# Tuning a minibinder against a Methanocella output domain protein

Target, a halobacterial output domain-containing protein from Methanocella sp. CWC-04 (possibly just one domain of it): MNMSDEYPESLQEAIEMAKNKLSKMLGAPQNTLAVISSEEITWPDTSLGMPEPGKSYAQMLVEGYRIVLSFGDKKYEFHIGNGMVKMD

Starting minibinder, 79 residues: RIKLFSFRRGNKELDLLYKYDDNGKLLKVTAYLFEDGDADNYGLDDAIAAALFPPEDIKNIDKDYDKLFDEAEKALEAQ

Co-folded model of the target and the binder:
Amino acid sequence: MNMSDEYPESLQEAIEMAKNKLSKMLGAPQNTLAVISSEEITWPDTSLGMPEPGKSYAQMLVEGYRIVLSFGDKKYEFHIGNGMVKMD
Amino acid sequence: RIKLFSFRRGNKELDLLYKYDDNGKLLKVTAYLFEDGDADNYGLDDAIAAALFPPEDIKNIDKDYDKLFDEAEKALEAQ
Repeated sequence: MNMSDEYPESLQEAIEMAKNKLSKMLGAPQNTLAVISSEEITWPDTSLGMPEPGKSYAQMLVEGYRIVLSFGDKKYEFHIGNGMVKMD
Repeated sequence: RIKLFSFRRGNKELDLLYKYDDNGKLLKVTAYLFEDGDADNYGLDDAIAAALFPPEDIKNIDKDYDKLFDEAEKALEAQ
């Protein structure tokens, strides 16, 4: 099974992936995290909406997800697609 | 402030975390390699992770991240 082409396969799976990663990063139980927003999105290029200064990206549409979680007063935005997860 | 980059290749996943202070200075690089989902995971020593995965290398990674996995696996076997 090619995990990079199929996972996450749904918005709910993307939310669960984001919660799992944030929970591990913060050392916090998942039930302390709230979903602020979640959506399926088509990214316009391979930067997944998080371009780095001075870098060029492949100009191809990338199907993915945008998930925003909160812990306390802080928000964490996850961009998912093309076998990658980016969070800032 | 934390940035995460997570890459998947086959049954493996590589997570790179970059911690910055309020002025944007890089404080710490953490690298974990996962196999078969979360069943097995391996962390690199912080100094090794910082040497192997400076954020500028991630800036240049678009689709071809075989180098990242190869470097992580090689370093884990050495430590």

The site centered on a target strand running from Met84 to Met87, with Asp88 just beyond it. A helix alongside supplied Lys21, Lys24 and Met25, and nearby loops supplied Tyr7, Thr46 and the stretch from Glu52 to Ala58. The binder's first strand paired with that target strand through backbone hydrogen bonds, while its second strand reached toward the helix.

All structures and binding effects here were computed rather than measured, so they may be mistaken. Each step was made on the running best and compared with it.

## Step 1: R1G

The binder's Arg1, at the tip of the first strand, formed a salt bridge with the target's Asp88. Glycine removed the side chain altogether. Relative to the running best, predicted binding persisted essentially unchanged.

The variant could not be placed reliably on the target, so its contacts were unknown. A salt bridge at a mobile, solvent-exposed chain end may be worth little. The starting design remained the running best.

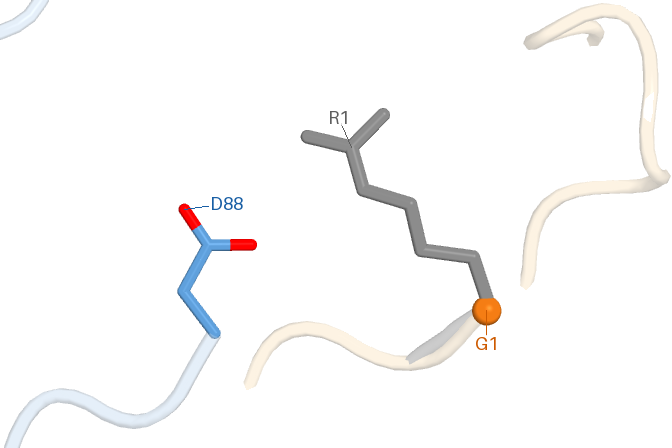
R1G beside the target's Asp88, with the old side chain in gray, the new one in orange and target residues in blue. Each close-up shows one of several predicted models, with close polar atoms joined by dashes; the discussion ignores those that don't recur across predictions.

## Step 2: L4I

The binder's Leu4, in the first strand, rested against the target's Lys21, Met25 and Met87, and its backbone hydrogen-bonded to that of Met87. For the L4I variant, computed affinity fell relative to the running best.

No trustworthy complex emerged. Isoleucine is the same size as leucine but branches closer to the backbone, so it may have fitted poorly between the methionines. Leu4 stayed.

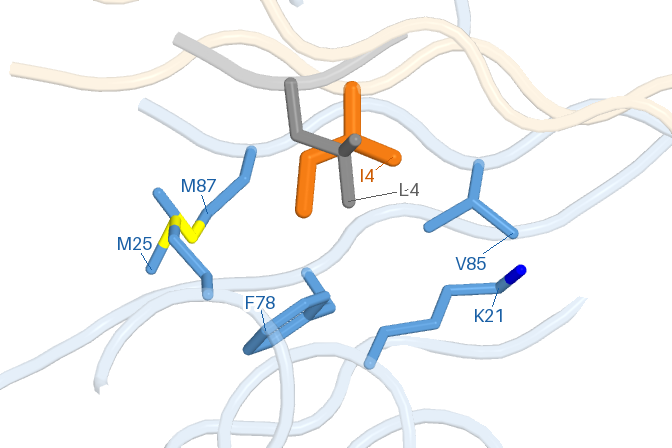
L4I among the target's Lys21, Met25, Phe78, Val85 and Met87.

## Step 3: L4F

The same binder leucine, lodged against the target's Lys21, Met25 and Met87, next became phenylalanine. L4F was worth a look, because it was predicted to impair binding.

Again the bound arrangement was uncertain. With both an isomer and a larger aromatic faring worse, I would infer that this patch needed leucine's shape as well as its hydrophobicity. The substitution was dropped.

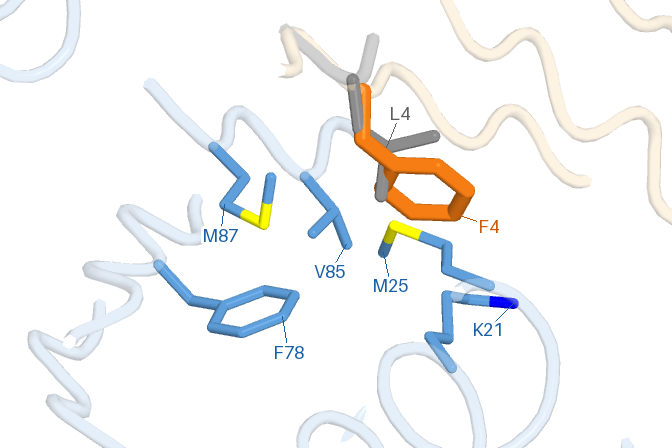
L4F with the target's Lys21, Met25, Phe78, Val85 and Met87 around it.

## Step 4: D15Q

The binder's Asp15, on the second strand, made a salt bridge with the target's Lys21. Swapping it for glutamine came out as unfavorable for predicted binding.

There was no dependable model of the new contacts. Glutamine can hydrogen-bond but carries no charge, so lost attraction to the lysine was a plausible cause. Asp15 was retained.

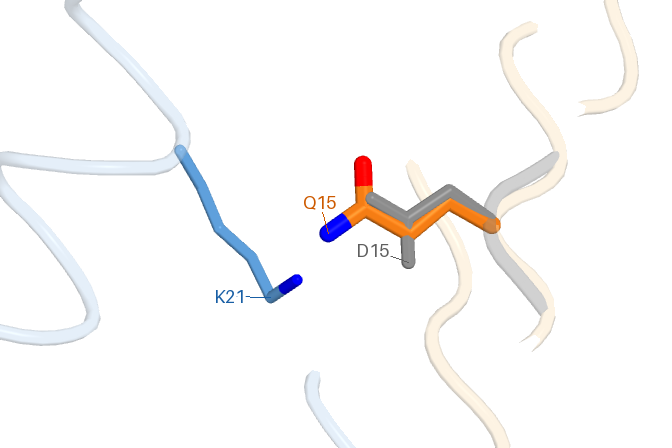
D15Q near the target's Lys21, with the variant laid onto the earlier design's pose.

## Step 5: S6E

The binder's Ser6, in the middle of the first strand, touched the target's Lys21 and Val85. It hydrogen-bonded to the lysine and paired backbone to backbone with the valine. Going by the prediction, S6E weakened binding.

The variant had no well-defined position on the target. An acid beside a lysine sounds attractive, but glutamate is much longer than serine and may have crowded the strand pairing. Ser6 stayed.

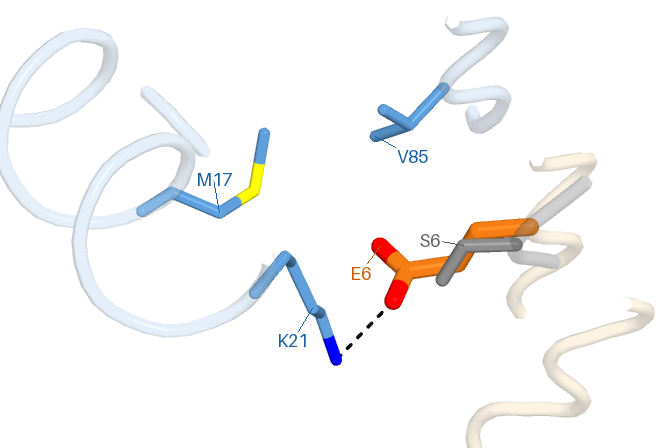
S6E next to the target's Met17, Lys21 and Val85.

## Step 6: Y32E

The binder's Tyr32, on the third strand, had no persistent contact with the target. Put simply, Y32E was predicted to make the binder stick more tightly.

Glu32 made no lasting contact either. Elsewhere, the binder's Asp62 settled against the target's Thr46, while the binder's Leu4 lost its packing with the target's Met87. These shifts did not clearly explain the gain, though longer-range attraction to the target's nearby Lys24 may have helped. Y32E became the running best.

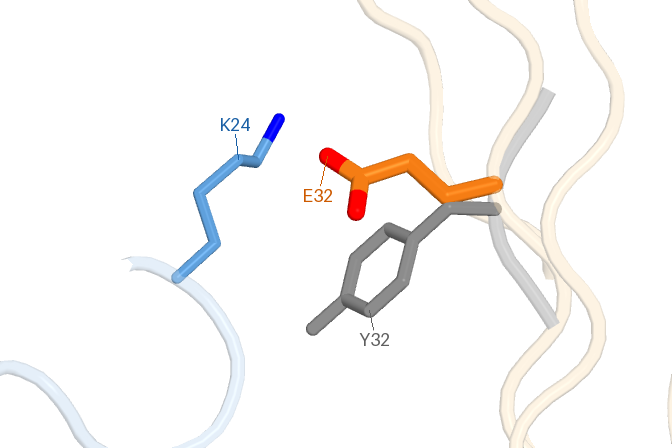
Y32E and the target's Lys24.

## Step 7: E71A

The binder's Glu71 sat in the third helix and made no steady contact with the target. With alanine there, modelled binding improved over the running best.

Ala71 was also away from the interface, so contacts offered no explanation. Alanine favors helices and might have steadied the binder's own fold. E71A was carried forward alongside Y32E.

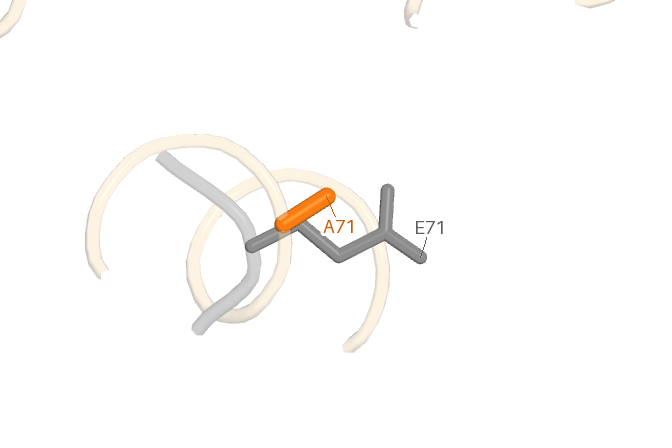
E71A, with no target residue close enough to be drawn.

## Step 8: E13F

The binder's Glu13, on the second strand, formed a salt bridge with the target's Lys21. For the E13F variant, predicted affinity fell.

Phe13 leaned on the target's Tyr7 instead, and the binder's Tyr65 picked up contact with the target's Gly83. The new packing apparently did not repay the lost charge pair. Together with D15Q, this suggested that Lys21 was best met by acids on this strand. Glu13 was kept.

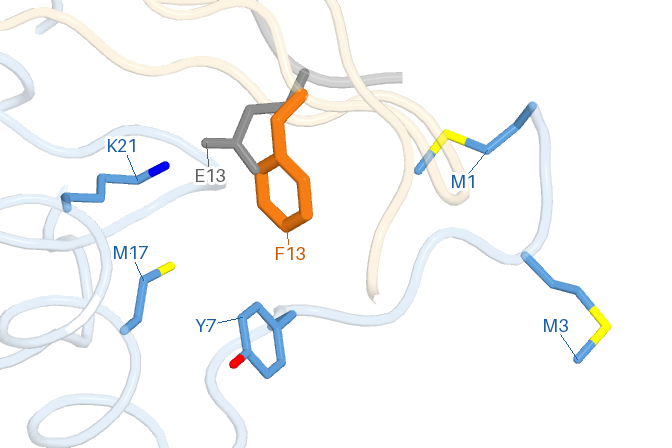
E13F with the target's Met3, Tyr7, Met17 and Lys21.

## Step 9: N41D

The binder's Asn41, in a loop, had no regular partner on the target. N41D, which added a charge with little change of shape, was worth a look because it did not noticeably move predicted binding.

Asp41 only grazed the target's Lys24. An acid probably needed a closer or steadier approach to that lysine to count. The running best did not change.

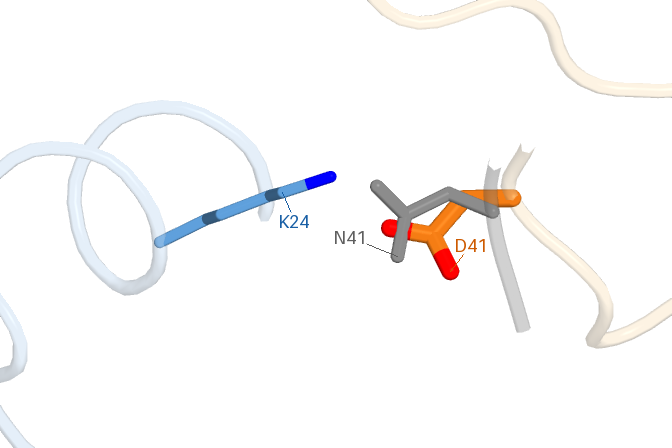
N41D and the target's Lys24.

## Step 10: N11G

The binder's Asn11, in the loop between the first two strands, just brushed the target's Met3. Replacing it with glycine had no real effect on computed binding.

Gly11 brushed Met3 in the same way, suggesting that the asparagine side chain had contributed little. The substitution was not adopted.

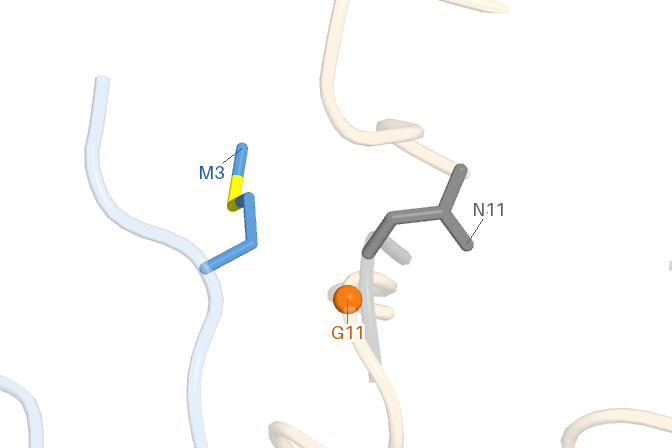
N11G near the target's Met3.

## Step 11: L16I/I61V/Y65Q

The binder's Leu16, on the second strand, had no stable target contact, and its loop residue Ile61 lightly touched the target's Met84. The binder's Tyr65, in the third helix, lay against Met84 and hydrogen-bonded to the backbone of the target's Asn82. My reading of the prediction was that L16I/I61V/Y65Q left binding about the same.

Ile16 stayed out of contact, while Val61 and Gln65 only skimmed Met84. The tyrosine's interactions seemed dispensable here, although the other substitutions could have masked a loss. None was kept.

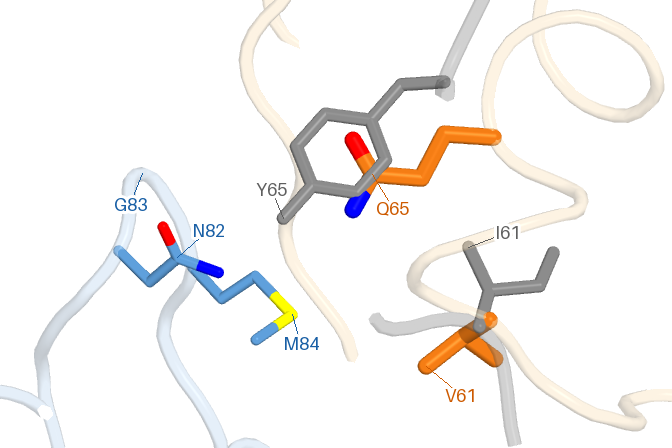
Y65Q and I61V by the target's Asn82, Gly83 and Met84.

## Step 12: K59E/K63E/Y65F

In the running best, the binder's Lys59, on the second helix, rested on the target's Glu52, and its loop residue Lys63 had no steady partner. The binder's Tyr65 still met the target's Met84 and the backbone of Asn82. Put simply, K59E/K63E/Y65F tightened modelled binding.

Glu59 remained against Glu52 despite their like charges, and its backbone hydrogen-bonded to the target's Tyr57. Glu63 made no lasting contact. Phe65 gave up the hydrogen bond and covered the target's Gly83 and Met84. The ring's packing or the new backbone bond may have outweighed the repulsion, but no substitution could be credited individually. All three entered the running best.

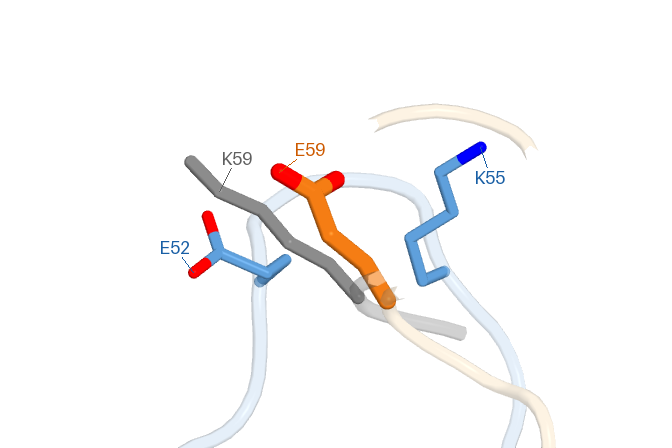
K59E beside the target's Glu52 and Lys55.

## Step 13: S6M

The binder's Ser6 still touched the target's Lys21 and Val85 and shared a backbone hydrogen bond with the valine. With methionine in its place, predicted binding deteriorated sharply.

No credible bound structure was obtained. Both a long acidic side chain and a long hydrophobic one had now fared worse here, which pointed to a shortage of room. Serine was retained.

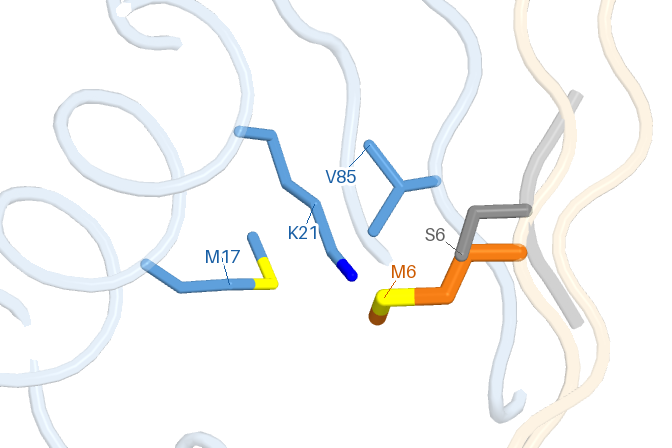
S6M among the target's Met17, Lys21 and Val85.

## Step 14: N11G/I48L/E59K

Neither the binder's loop residue Asn11 nor its Ile48, in the first helix, had a steady target contact at this point. The binder's Glu59 lay against the target's Glu52 and bonded through its backbone to Tyr57. For the N11G/I48L/E59K variant, expected affinity fell.

Gly11 gained a backbone hydrogen bond to the target's Asp5, and Leu48 remained out of contact. Lys59 still touched Glu52, but its backbone bond went to the target's Lys55. The binder also lost the packing of Arg8 on the target's Tyr7, the bond from Asp62 to the target's Ala58 backbone, and the packing of Phe65 on the target's Met84.

That scattered loosening may explain the decline. N11G had been neutral earlier, which cast suspicion on the other two without separating them. The set was discarded.

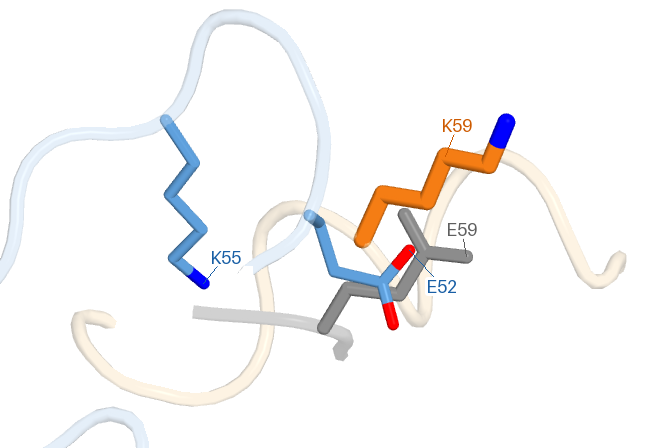
E59K beside the target's Glu52 and Lys55.

## Step 15: K3E/R8Y/D36S

On the binder's first strand, Lys3 formed a salt bridge with the target's Glu52 and touched Asp88. The binder's Arg8 lay against the target's Met3 and Tyr7 and paired with the Gly83 backbone, while its loop residue Asp36 grazed Met3. K3E/R8Y/D36S was worth a look, because predicted binding hardly moved.

Glu3 faced like charges on the target's Glu52 and Asp88. Tyr8 kept the backbone pairing, spread over the target's Glu6, Tyr7 and Val85, and hydrogen-bonded to Lys21. Ser36 bonded to the target's Glu6, and the binder's Ser6 traded packing on Lys21 for a hydrogen bond. Gains around Tyr8 and Ser36 may have offset a penalty at Glu3. None was carried forward.

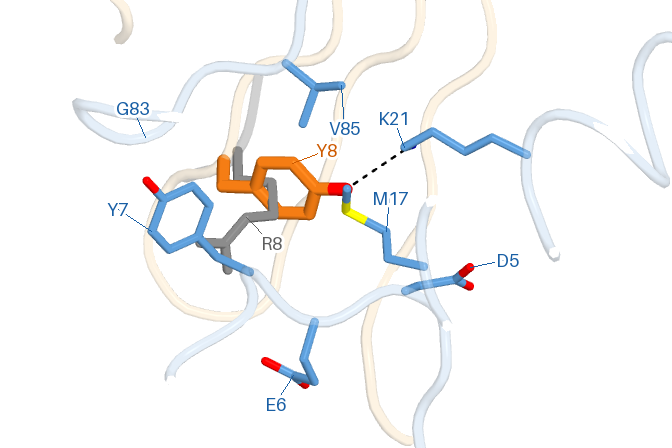
R8Y with the target's Glu6, Tyr7, Lys21, Gly83 and Val85.

## Step 16: F34D

The binder's Phe34, on the third strand, rested against the target's Lys24. Exchanging it for aspartate came out as favorable for predicted binding.

Asp34 formed a salt bridge with Lys24. This lysine was apparently better served by a well-placed opposite charge than by an aromatic ring. F34D joined the running best.

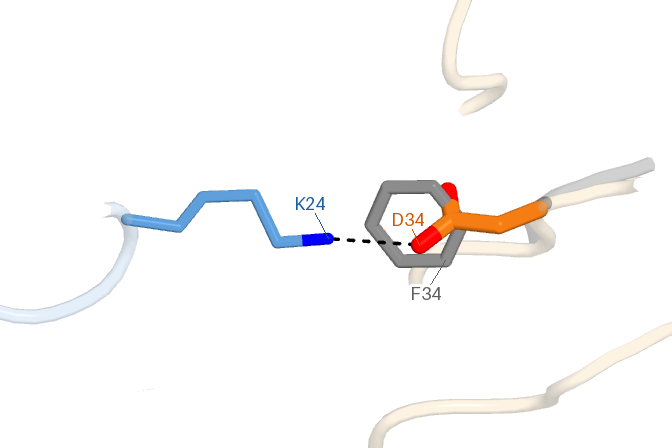
F34D and the target's Lys24.

## Step 17: K3N

The binder's Lys3 still bridged to the target's Glu52 and lay against Asp88. Judging from the calculation, K3N weakened binding greatly.

Asn3 made only glancing contact with the target's Glu52, Met87 and Asp88. The binder's Arg8 stopped packing on the target's Gly83, and its Glu56 and Glu59 lost their backbone bonds to the target's Lys55 and Tyr57, respectively.

Lys3 may have been holding the target's Glu52 loop in place. Glutamate had been tolerated here in step 15, but on an earlier design and with two other substitutions that may have compensated. Lys3 stayed.

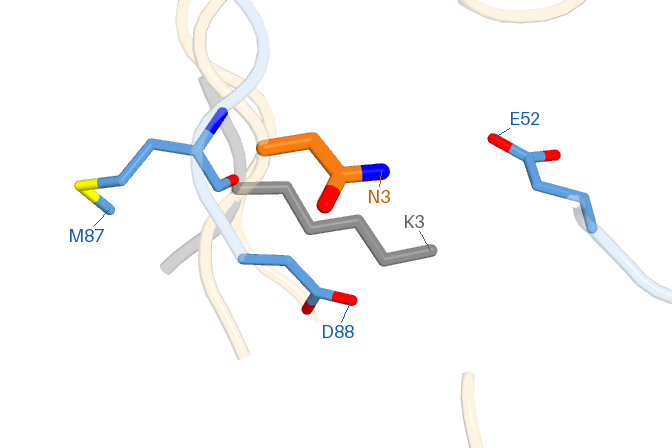
K3N with the target's Glu52, Met87 and Asp88.

## Step 18: I61V

The binder's loop residue Ile61 made only light contact with the target's Met84. Put simply, I61V was predicted to stick much as before.

Val61 kept that faint contact, so isoleucine's extra methyl group probably did little. The running best stood.

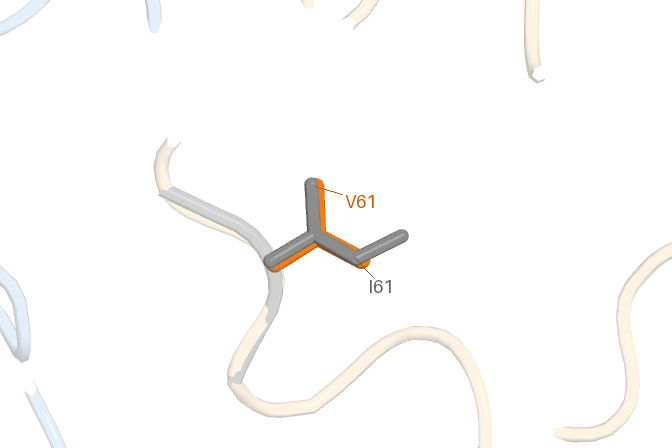
I61V, with no target residue near enough to be shown.

## What the predictions favored

The overall best design carried Y32E/F34D/K59E/K63E/Y65F/E71A. Its predicted binding was far better than that of the start, and its interface was modelled with confidence.

Final sequence: RIKLFSFRRGNKELDLLYKYDDNGKLLKVTAELDEDGDADNYGLDDAIAAALFPPEDIENIDEDFDKLFDAAEKALEAQ

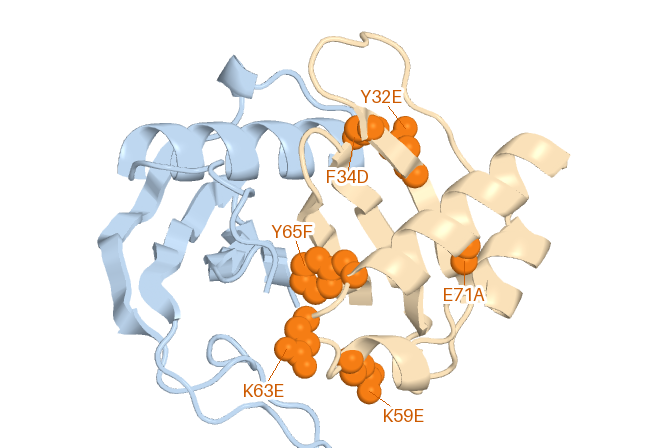
The whole final complex, with the target in pale blue, the binder in pale orange and side chains that differ from the start as orange spheres.

The core was the binder's first strand, with Leu4, Ser6 and Arg8 pairing through the backbone to the target's Met87, Val85 and Gly83. The predictions favored leucine at binder position 4, against the target's Met25 and Met87, and a small serine at position 6. They also favored lysine at position 3, facing the target's Glu52 and Asp88.

The target's Lys21 and Lys24 were best answered by acids. In the final model, the binder's Glu13 and Asp15 formed salt bridges with Lys21, while Asp15, Glu32 and Asp34 did so with Lys24.

Around the target's loops, the binder's Glu56, Glu59, Asn60 and Asp62 supplied hydrogen bonds, and its Phe65 covered the target's Gly83 and Met84. Glu59 and Phe65 arrived in a group, so their individual value remained uncertain. Binder positions 1, 11, 41 and 61 tolerated the substitutions tried.

On these predictions, the things to avoid in the binder were reshaping Leu4, putting a long side chain at position 6, swapping Lys3 for a short neutral residue, and removing the acids that faced the target's Lys21.